Student: A lone glutamine stands among the alanines of this largely helical site on a bacterial ArsC family transcriptional regulator. What does a nanobody need in order to fit there?

The target sequence is MENVIYGIKNCDTMKKTFAWFAGASVGYRFHDYKKSGIGAATLASWCARLGWEALINTRGTTWRRLAPEQRVLADTAAAIALMQAQPSLIRRPLIETVSGELIIGFDAQRLAAIFVENPQ

The starting nanobody is ELQLVESGGGLVQAGGSLTVSCAASGDMRGVIAMGWSRQAPGKERELVAEINYAGVTNYADTVKGRFTISRDNAKNTLYLQMNSLKPEDTAMYYCAALRITPRNPETEHWGQGTQVTVSG

Backbone model:
């Protein structure tokens, strides 16, 4: 029964996210992909709701360093295995609200609409 | 039909060790991860450890450094080696497999469980 922010510490987007939640006095738990990993069942649930294409960052160095064969993701199972092997590929932040909404990325206007203007 | 049968549970004194096993049989196609979850009386079931088809492992923070998940692909058997057991580890331990196929995007298969009781 808490908001959960998933991601990796020490990047600009995550710092902005933490600062926004602190400034808005919105409680959360942080789940660090690199410290704790991420389970296959959690990723499967996210993929079912959003599609794996929404979860994988294809614009960064980790993606570009993959072998070409690894970049050809035929299905959800391959995407999940890749994200578990290389958590830095997972887009961050991913925010799961107490009401169950999934939010990918930092968007202060959207967060305000969800947590400040129409709080649950 | 995929079937999971746990064994190896029992009574052990605090500080002791125990290995639980899960024999998998039947159709293993589409299984992307297998793992152990536990449920103590009055508590919700929680993930303890997981290993995906590529060998990447994840552990709950409460068991890291004490528990080791492994599998024997020749025997289709999943193991959980539990060391430095505490009374708080007392629970019913369930084997689970996450299966994803194009027709059925997300299916969890569960065994019947094996009881682990840590006295002391």
């Amino acid at each position: 029964m808490e908001n959960v922010i998933y991601g990796i510490k020490n990047c600009d987007t995550m710092k902005k996210t933490f600062a926004w939640f602190a400034g808005a006095s919105v409680g959360y738990r942080f789940h660090d992909y690199k410290k704790s990993g991420i389970g296959a069942a959690t990723l499967a649930s996210w993929c079912a709701r959003l599609g794996w294409e929404a979860l994988i960052n294809t614009r960064g160095t980790t993606w570009r360093r993959l072998a070409p064969e690894q970049r050809v993701l035929a299905d959800t199972a391959a995407a999940i295995a890749l994200m578990q092997a290389q958590p830095s590929l997972i887009r961050r932040p991913l925010i799961e609200t107490v009401s169950g909404e999934l939010i990918i990325g930092f968007d202060a206007q959207r967060l305000a609409a969800i947590f400040v203007e129409n709080p649950q | 039909e995929l079937q999971l049968v746990e064994s190896g549970g029992g009574l052990v004194q605090a500080g002791g060790s125990l290995t639980v096993s899960c024999a998998a049989s039947g159709d293993m196609r589409g299984v992307i991860a297998m793992g152990w979850s536990r449920q103590a009386p009055g508590k919700e079931r929680e993930l303890v450890a997981e290993i995906n088809y590529a060998g990447v492992t994840n552990y709950a923070d409460t068991v890291k450094g004490r528990f080791t998940i492994s599998r024997d692909n020749a025997k289709n058997t999943l193991y959980l080696q539990m060391n430095s057991l505490k009374p708080e580890d007392t629970a019913m331990y369930y084997c689970a497999a996450l299966r994803i196929t194009p027709r059925n995007p997300e299916t969890e298969h569960w065994g019947q469980g094996t009881q682990v009781t840590v006295s002391g």

Tutor: We can compare mutants with the working design, the best one so far. All structures and binding changes here are computed, and none is confirmed by measurement. Numbering runs sequentially along each chain, not by an antibody scheme.

Student: The binder's Leu98, in CDR3, rests against target Ala40 and Ala41. What does p.Leu98Met do?

Tutor: It is predicted to weaken binding. The mutant has no reliable pose, but branched leucine may fit these small alanines better than flexible methionine.

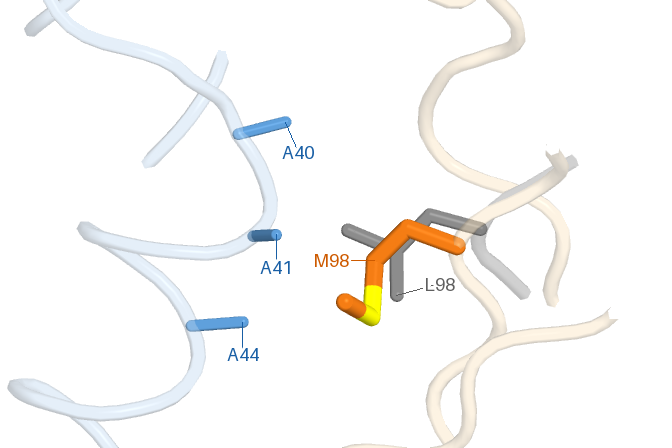
Close-up of p.Leu98Met, with the old side chain gray, the new one orange, and target Ala40, Ala41 and Ala44 blue. In every panel, a dashed line is a polar contact in that particular model; some don't hold up in repeat predictions, and the text doesn't count them.

Student: In CDR2, Glu50 touches target Gly39 and Ala40, and hydrogen-bonds to Ala40's backbone and to that glutamine, Gln84. Binder Asn58 bonds to the backbone of target Ile38. How about p.Glu50Leu/p.Asn58Leu?

Tutor: The pair ranks lower. Its contacts are uncertain, but leucine side chains cannot make those hydrogen bonds, which is a plausible cost at either position.

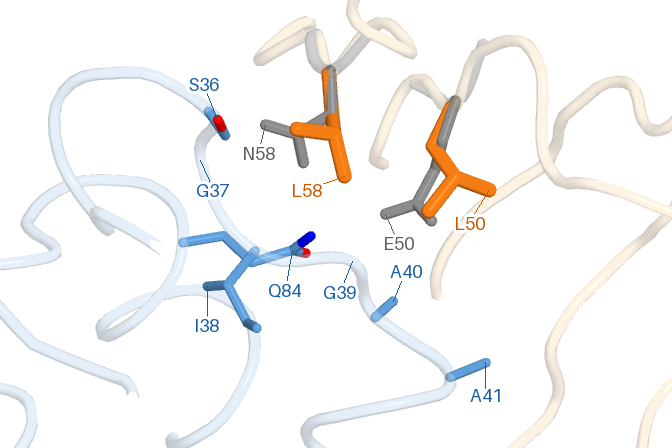
The p.Glu50Leu/p.Asn58Leu mutant laid onto the working design's pose, by target Ile38, Ala40 and Gln84.

Student: Val56, also in CDR2, lies against target Gln84 and Ala85. What if it changes along with Glu50, in p.Glu50Ser/p.Val56Ala?

Tutor: That is a predicted loss, with no dependable structure. Both side chains get shorter and may fall short of the target, though their effects cannot be separated.

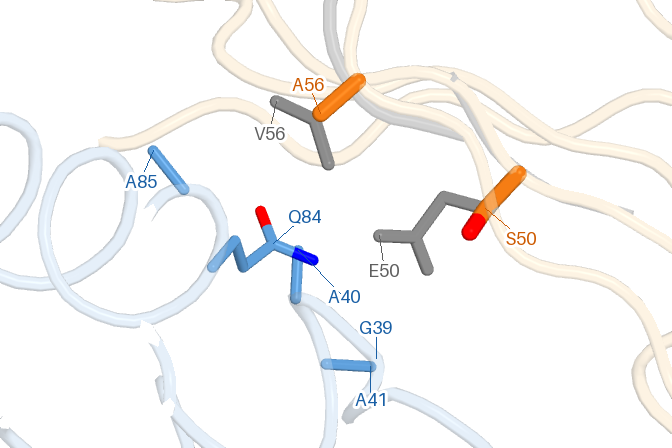
The p.Glu50Ser/p.Val56Ala mutant laid onto the working design's pose, by target Ala40, Gln84 and Ala85.

Student: And p.Asn58His/p.Leu98Phe, replacing the residues that meet target Ile38, Ala40 and Ala41?

Tutor: It comes out behind in the prediction. Either ring might crowd the interface, but the placement is too uncertain to tell.

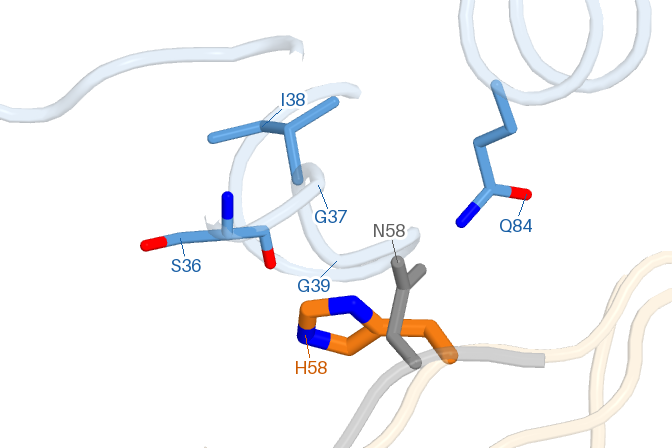
The p.Asn58His substitution beside target Gly37, Ile38 and Gly39.

Student: Asn52 in CDR2 also hydrogen-bonds to target Gln84. What happens with p.Asn52Ser?

Tutor: It is expected to reduce affinity. No trustworthy pose emerges, though serine may be too short to keep that bond.

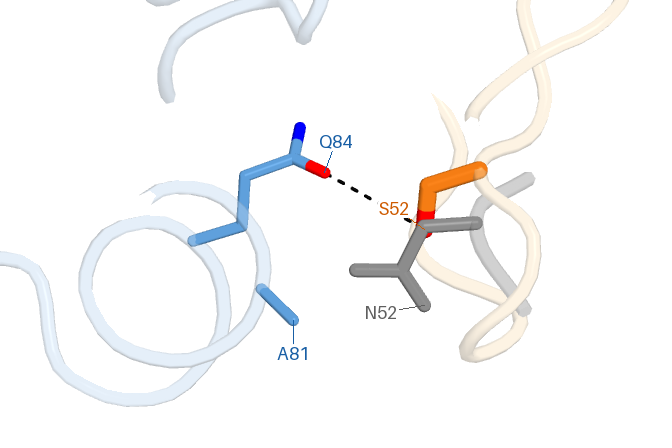
The p.Asn52Ser substitution with target Ala81 and Gln84.

Student: Its neighbour Tyr53 covers target Ala81. How does p.Tyr53Arg fare?

Tutor: It ranks lower. Where the arginine goes is unclear, but an aromatic ring probably suits alanine's methyl group better than a charged side chain does.

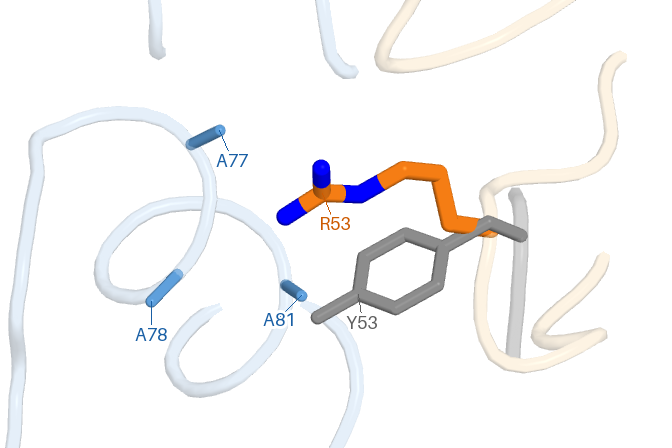
The p.Tyr53Arg substitution near target Ala77, Ala78 and Ala81.

Student: What about p.Glu50Leu/p.Asn52His, which changes both hydrogen-bond partners of target Gln84?

Tutor: Binding is predicted to weaken. The geometry is unresolved, so disruption of the polar contacts around Gln84 is only an inference.

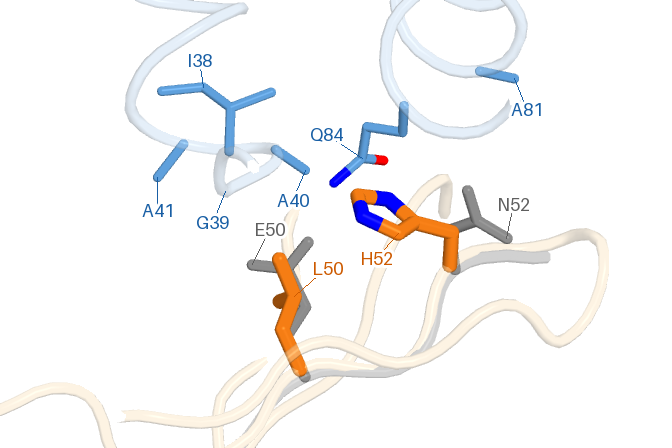
The p.Glu50Leu/p.Asn52His mutant laid onto the working design's pose, by target Ala40, Ala81 and Gln84.

Student: Suppose p.Val56Lys replaces the valine beside target Gln84 and Ala85.

Tutor: The result is a predicted loss, without a settled pose. A long, charged side chain may be hard to accommodate against this uncharged patch.

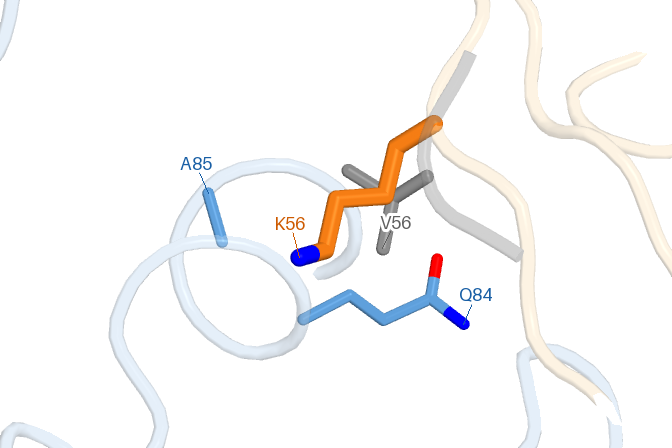
The p.Val56Lys substitution with target Gln84 and Ala85.

Student: Then p.Val56Ala/p.Tyr59Pro changes the same valine and CDR2's Tyr59, which only grazes target Ser36. What follows?

Tutor: It ranks lower, so the starting sequence remains the working design. The new contacts cannot be assigned. Proline might distort the binder's backbone, or alanine might give up some packing.

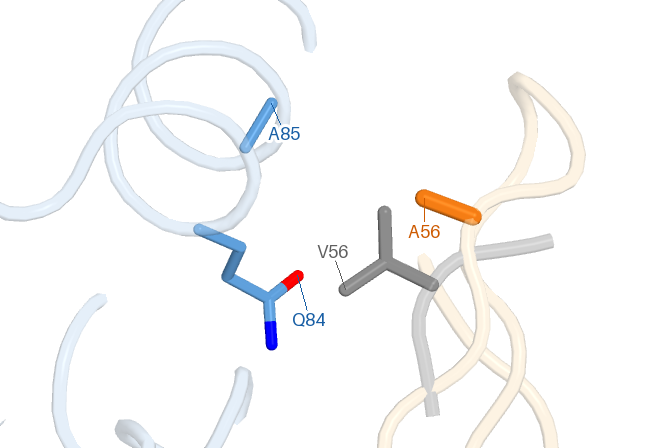
The p.Val56Ala substitution with target Gln84 and Ala85.

Student: Glu106 in CDR3 sits against target Ala44. What does p.Glu106Pro do?

Tutor: It gives a large predicted gain and enters the working design. Proline keeps the Ala44 contact, while binder Asn58 picks up one with target Gly37. A nonpolar ring probably suits this alanine surface better than a carboxylate, which is costly to withdraw from water.

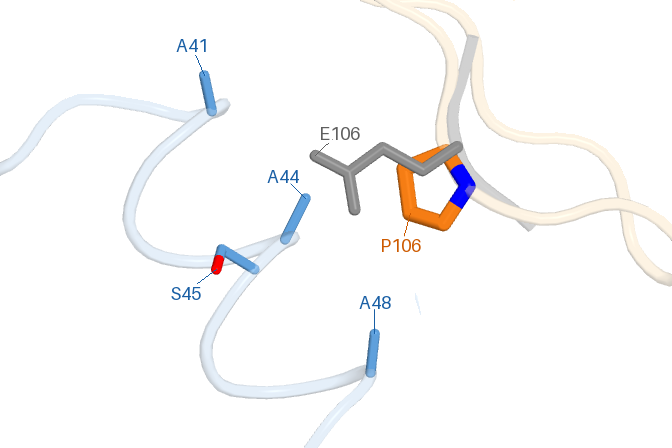
The p.Glu106Pro substitution near target Ala41, Ala44, Ser45 and Ala48.

Student: So Asn58 now touches target Gly37 as well as bonding to the Ile38 backbone. How about p.Asn58Arg?

Tutor: It is predicted to strengthen binding and is carried forward. Arginine gives up those contacts and lies along target Ile38 and Gly39. Packing by the longer side chain may outweigh the lost hydrogen bond.

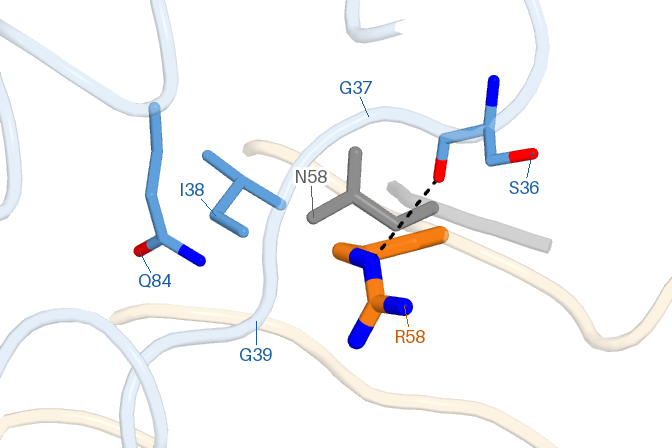
The p.Asn58Arg substitution beside target Gly37, Ile38 and Gly39.

Student: Binder Glu50 still bonds to target Gln84 and the Ala40 backbone. What does p.Glu50Met do by itself?

Tutor: It comes out far behind in the prediction and cannot be placed reliably. Methionine has similar length but no carboxylate, which suggests that the hydrogen bonds matter. That also fits the paired mutants carrying leucine or serine here.

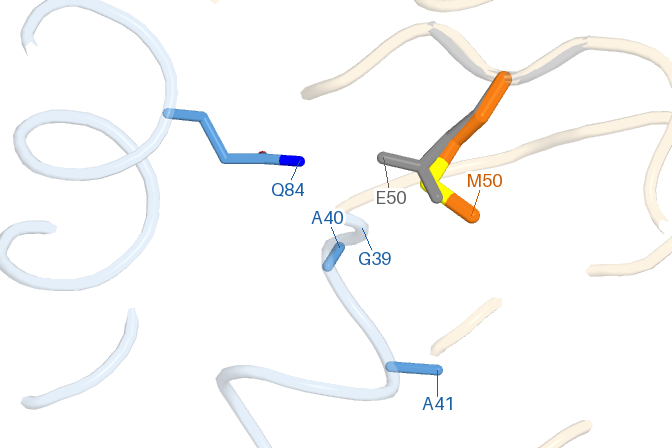
The p.Glu50Met mutant laid onto the working design's pose, by target Gly39, Ala40 and Gln84.

Student: In CDR1, Ile32 nestles against target Ala77 and Ile80. And p.Ile32Arg?

Tutor: That is expected to reduce affinity sharply. Arginine still reaches Ala77 but loses Ile80, and it probably brings a charge into a spot that favors hydrocarbon.

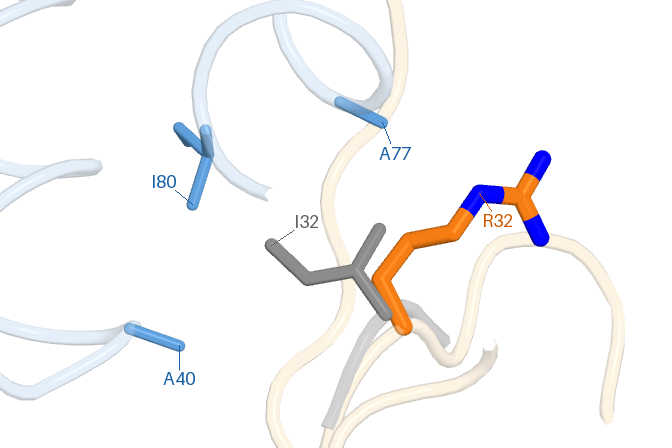
The p.Ile32Arg substitution with target Ala40, Ala77 and Ile80.

Student: Back at the valine on target Gln84 and Ala85, how does p.Val56Asn compare?

Tutor: It ranks about the same, and valine stays. Asparagine merely brushes Ala85, so valine's packing appears dispensable. Lysine's predicted loss therefore more likely reflects its length or charge.

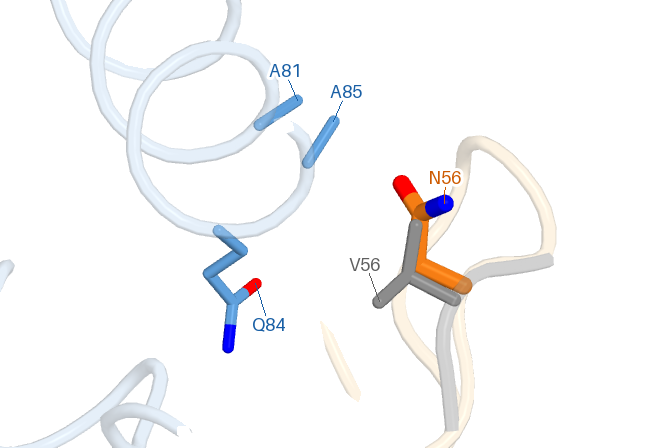
The p.Val56Asn substitution near target Ala81, Gln84 and Ala85.

Student: In the working design's CDR3, Ile100 touches target Thr76, and Pro106 now meets target Ala44 and Ala48. What about p.Ile100Leu/p.Pro106Leu?

Tutor: The pair is expected to enhance affinity, and both are kept. Leu100 reaches target Thr76 and Ala77, and Leu106 covers target Ala41 and Ala44, although binder Ile32 loses touch with target Ile80. The leucines may fit these helices better, but neither can be credited alone. Proline's rigidity, at least, does not seem essential.

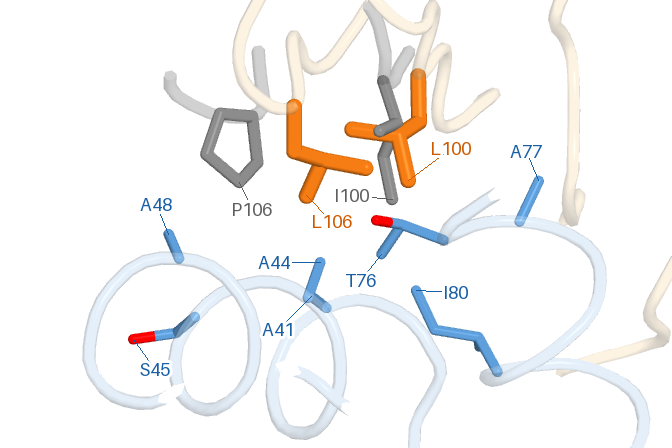
The p.Ile100Leu/p.Pro106Leu substitutions with target Ala41, Ala44, Thr76 and Ala77.

Student: Binder Arg58 lies along target Ile38 and Gly39. What happens with p.Arg58Gln?

Tutor: Predicted binding is essentially unchanged, so arginine stays. Glutamine contacts target Ile38 and Gln84 and hydrogen-bonds to their backbones. Elsewhere, binder Glu50 regains packing against target Ala40, and framework Lys64 gains a bond to the backbone of target Lys34. The two arrangements seem comparable, suggesting that position 58 needs no positive charge.

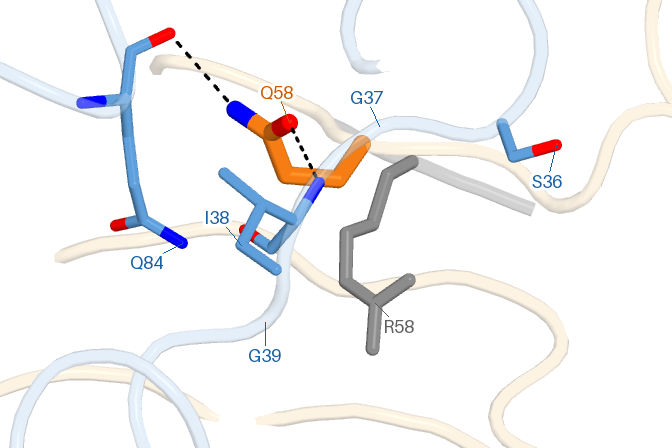
The p.Arg58Gln substitution beside target Ile38, Gly39 and Gln84.

Student: Which design ranks highest overall?

Tutor: The one carrying p.Asn58Arg/p.Ile100Leu/p.Glu106Leu relative to the start. It comes out far ahead of that sequence in the prediction, with a confidently modelled interface.

Its sequence is ELQLVESGGGLVQAGGSLTVSCAASGDMRGVIAMGWSRQAPGKERELVAEINYAGVTRYADTVKGRFTISRDNAKNTLYLQMNSLKPEDTAMYYCAALRLTPRNPLTEHWGQGTQVTVSG

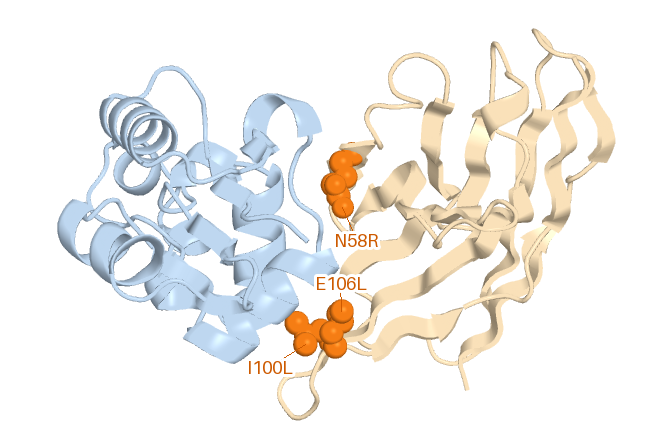
The whole final complex, with the target pale blue, the binder pale orange, and side chains that differ from the start as orange spheres.

Student: So what does this target want from a binder?

Tutor: The predictions favor a polar centre with nonpolar packing around it. At the centre, binder Glu50 and Asn52 hydrogen-bond to target Gln84, and Glu50 also holds the Ala40 backbone. Arginine or glutamine at binder position 58 suits the target loop around Ile38, while framework Lys64 bonds to the backbone of target Lys35.

For the alanine-rich helices, they favor binder Tyr53 over target Ala81 and leucines at CDR3 positions 98, 100 and 106. Position 56 accepts valine or asparagine.

They disfavor charge against those surfaces, whether arginine at binder positions 32 or 53, lysine at 56 or glutamate at 106. They also argue against methionine at 98, shortening Asn52, and especially trading Glu50's carboxylate for a nonpolar side chain.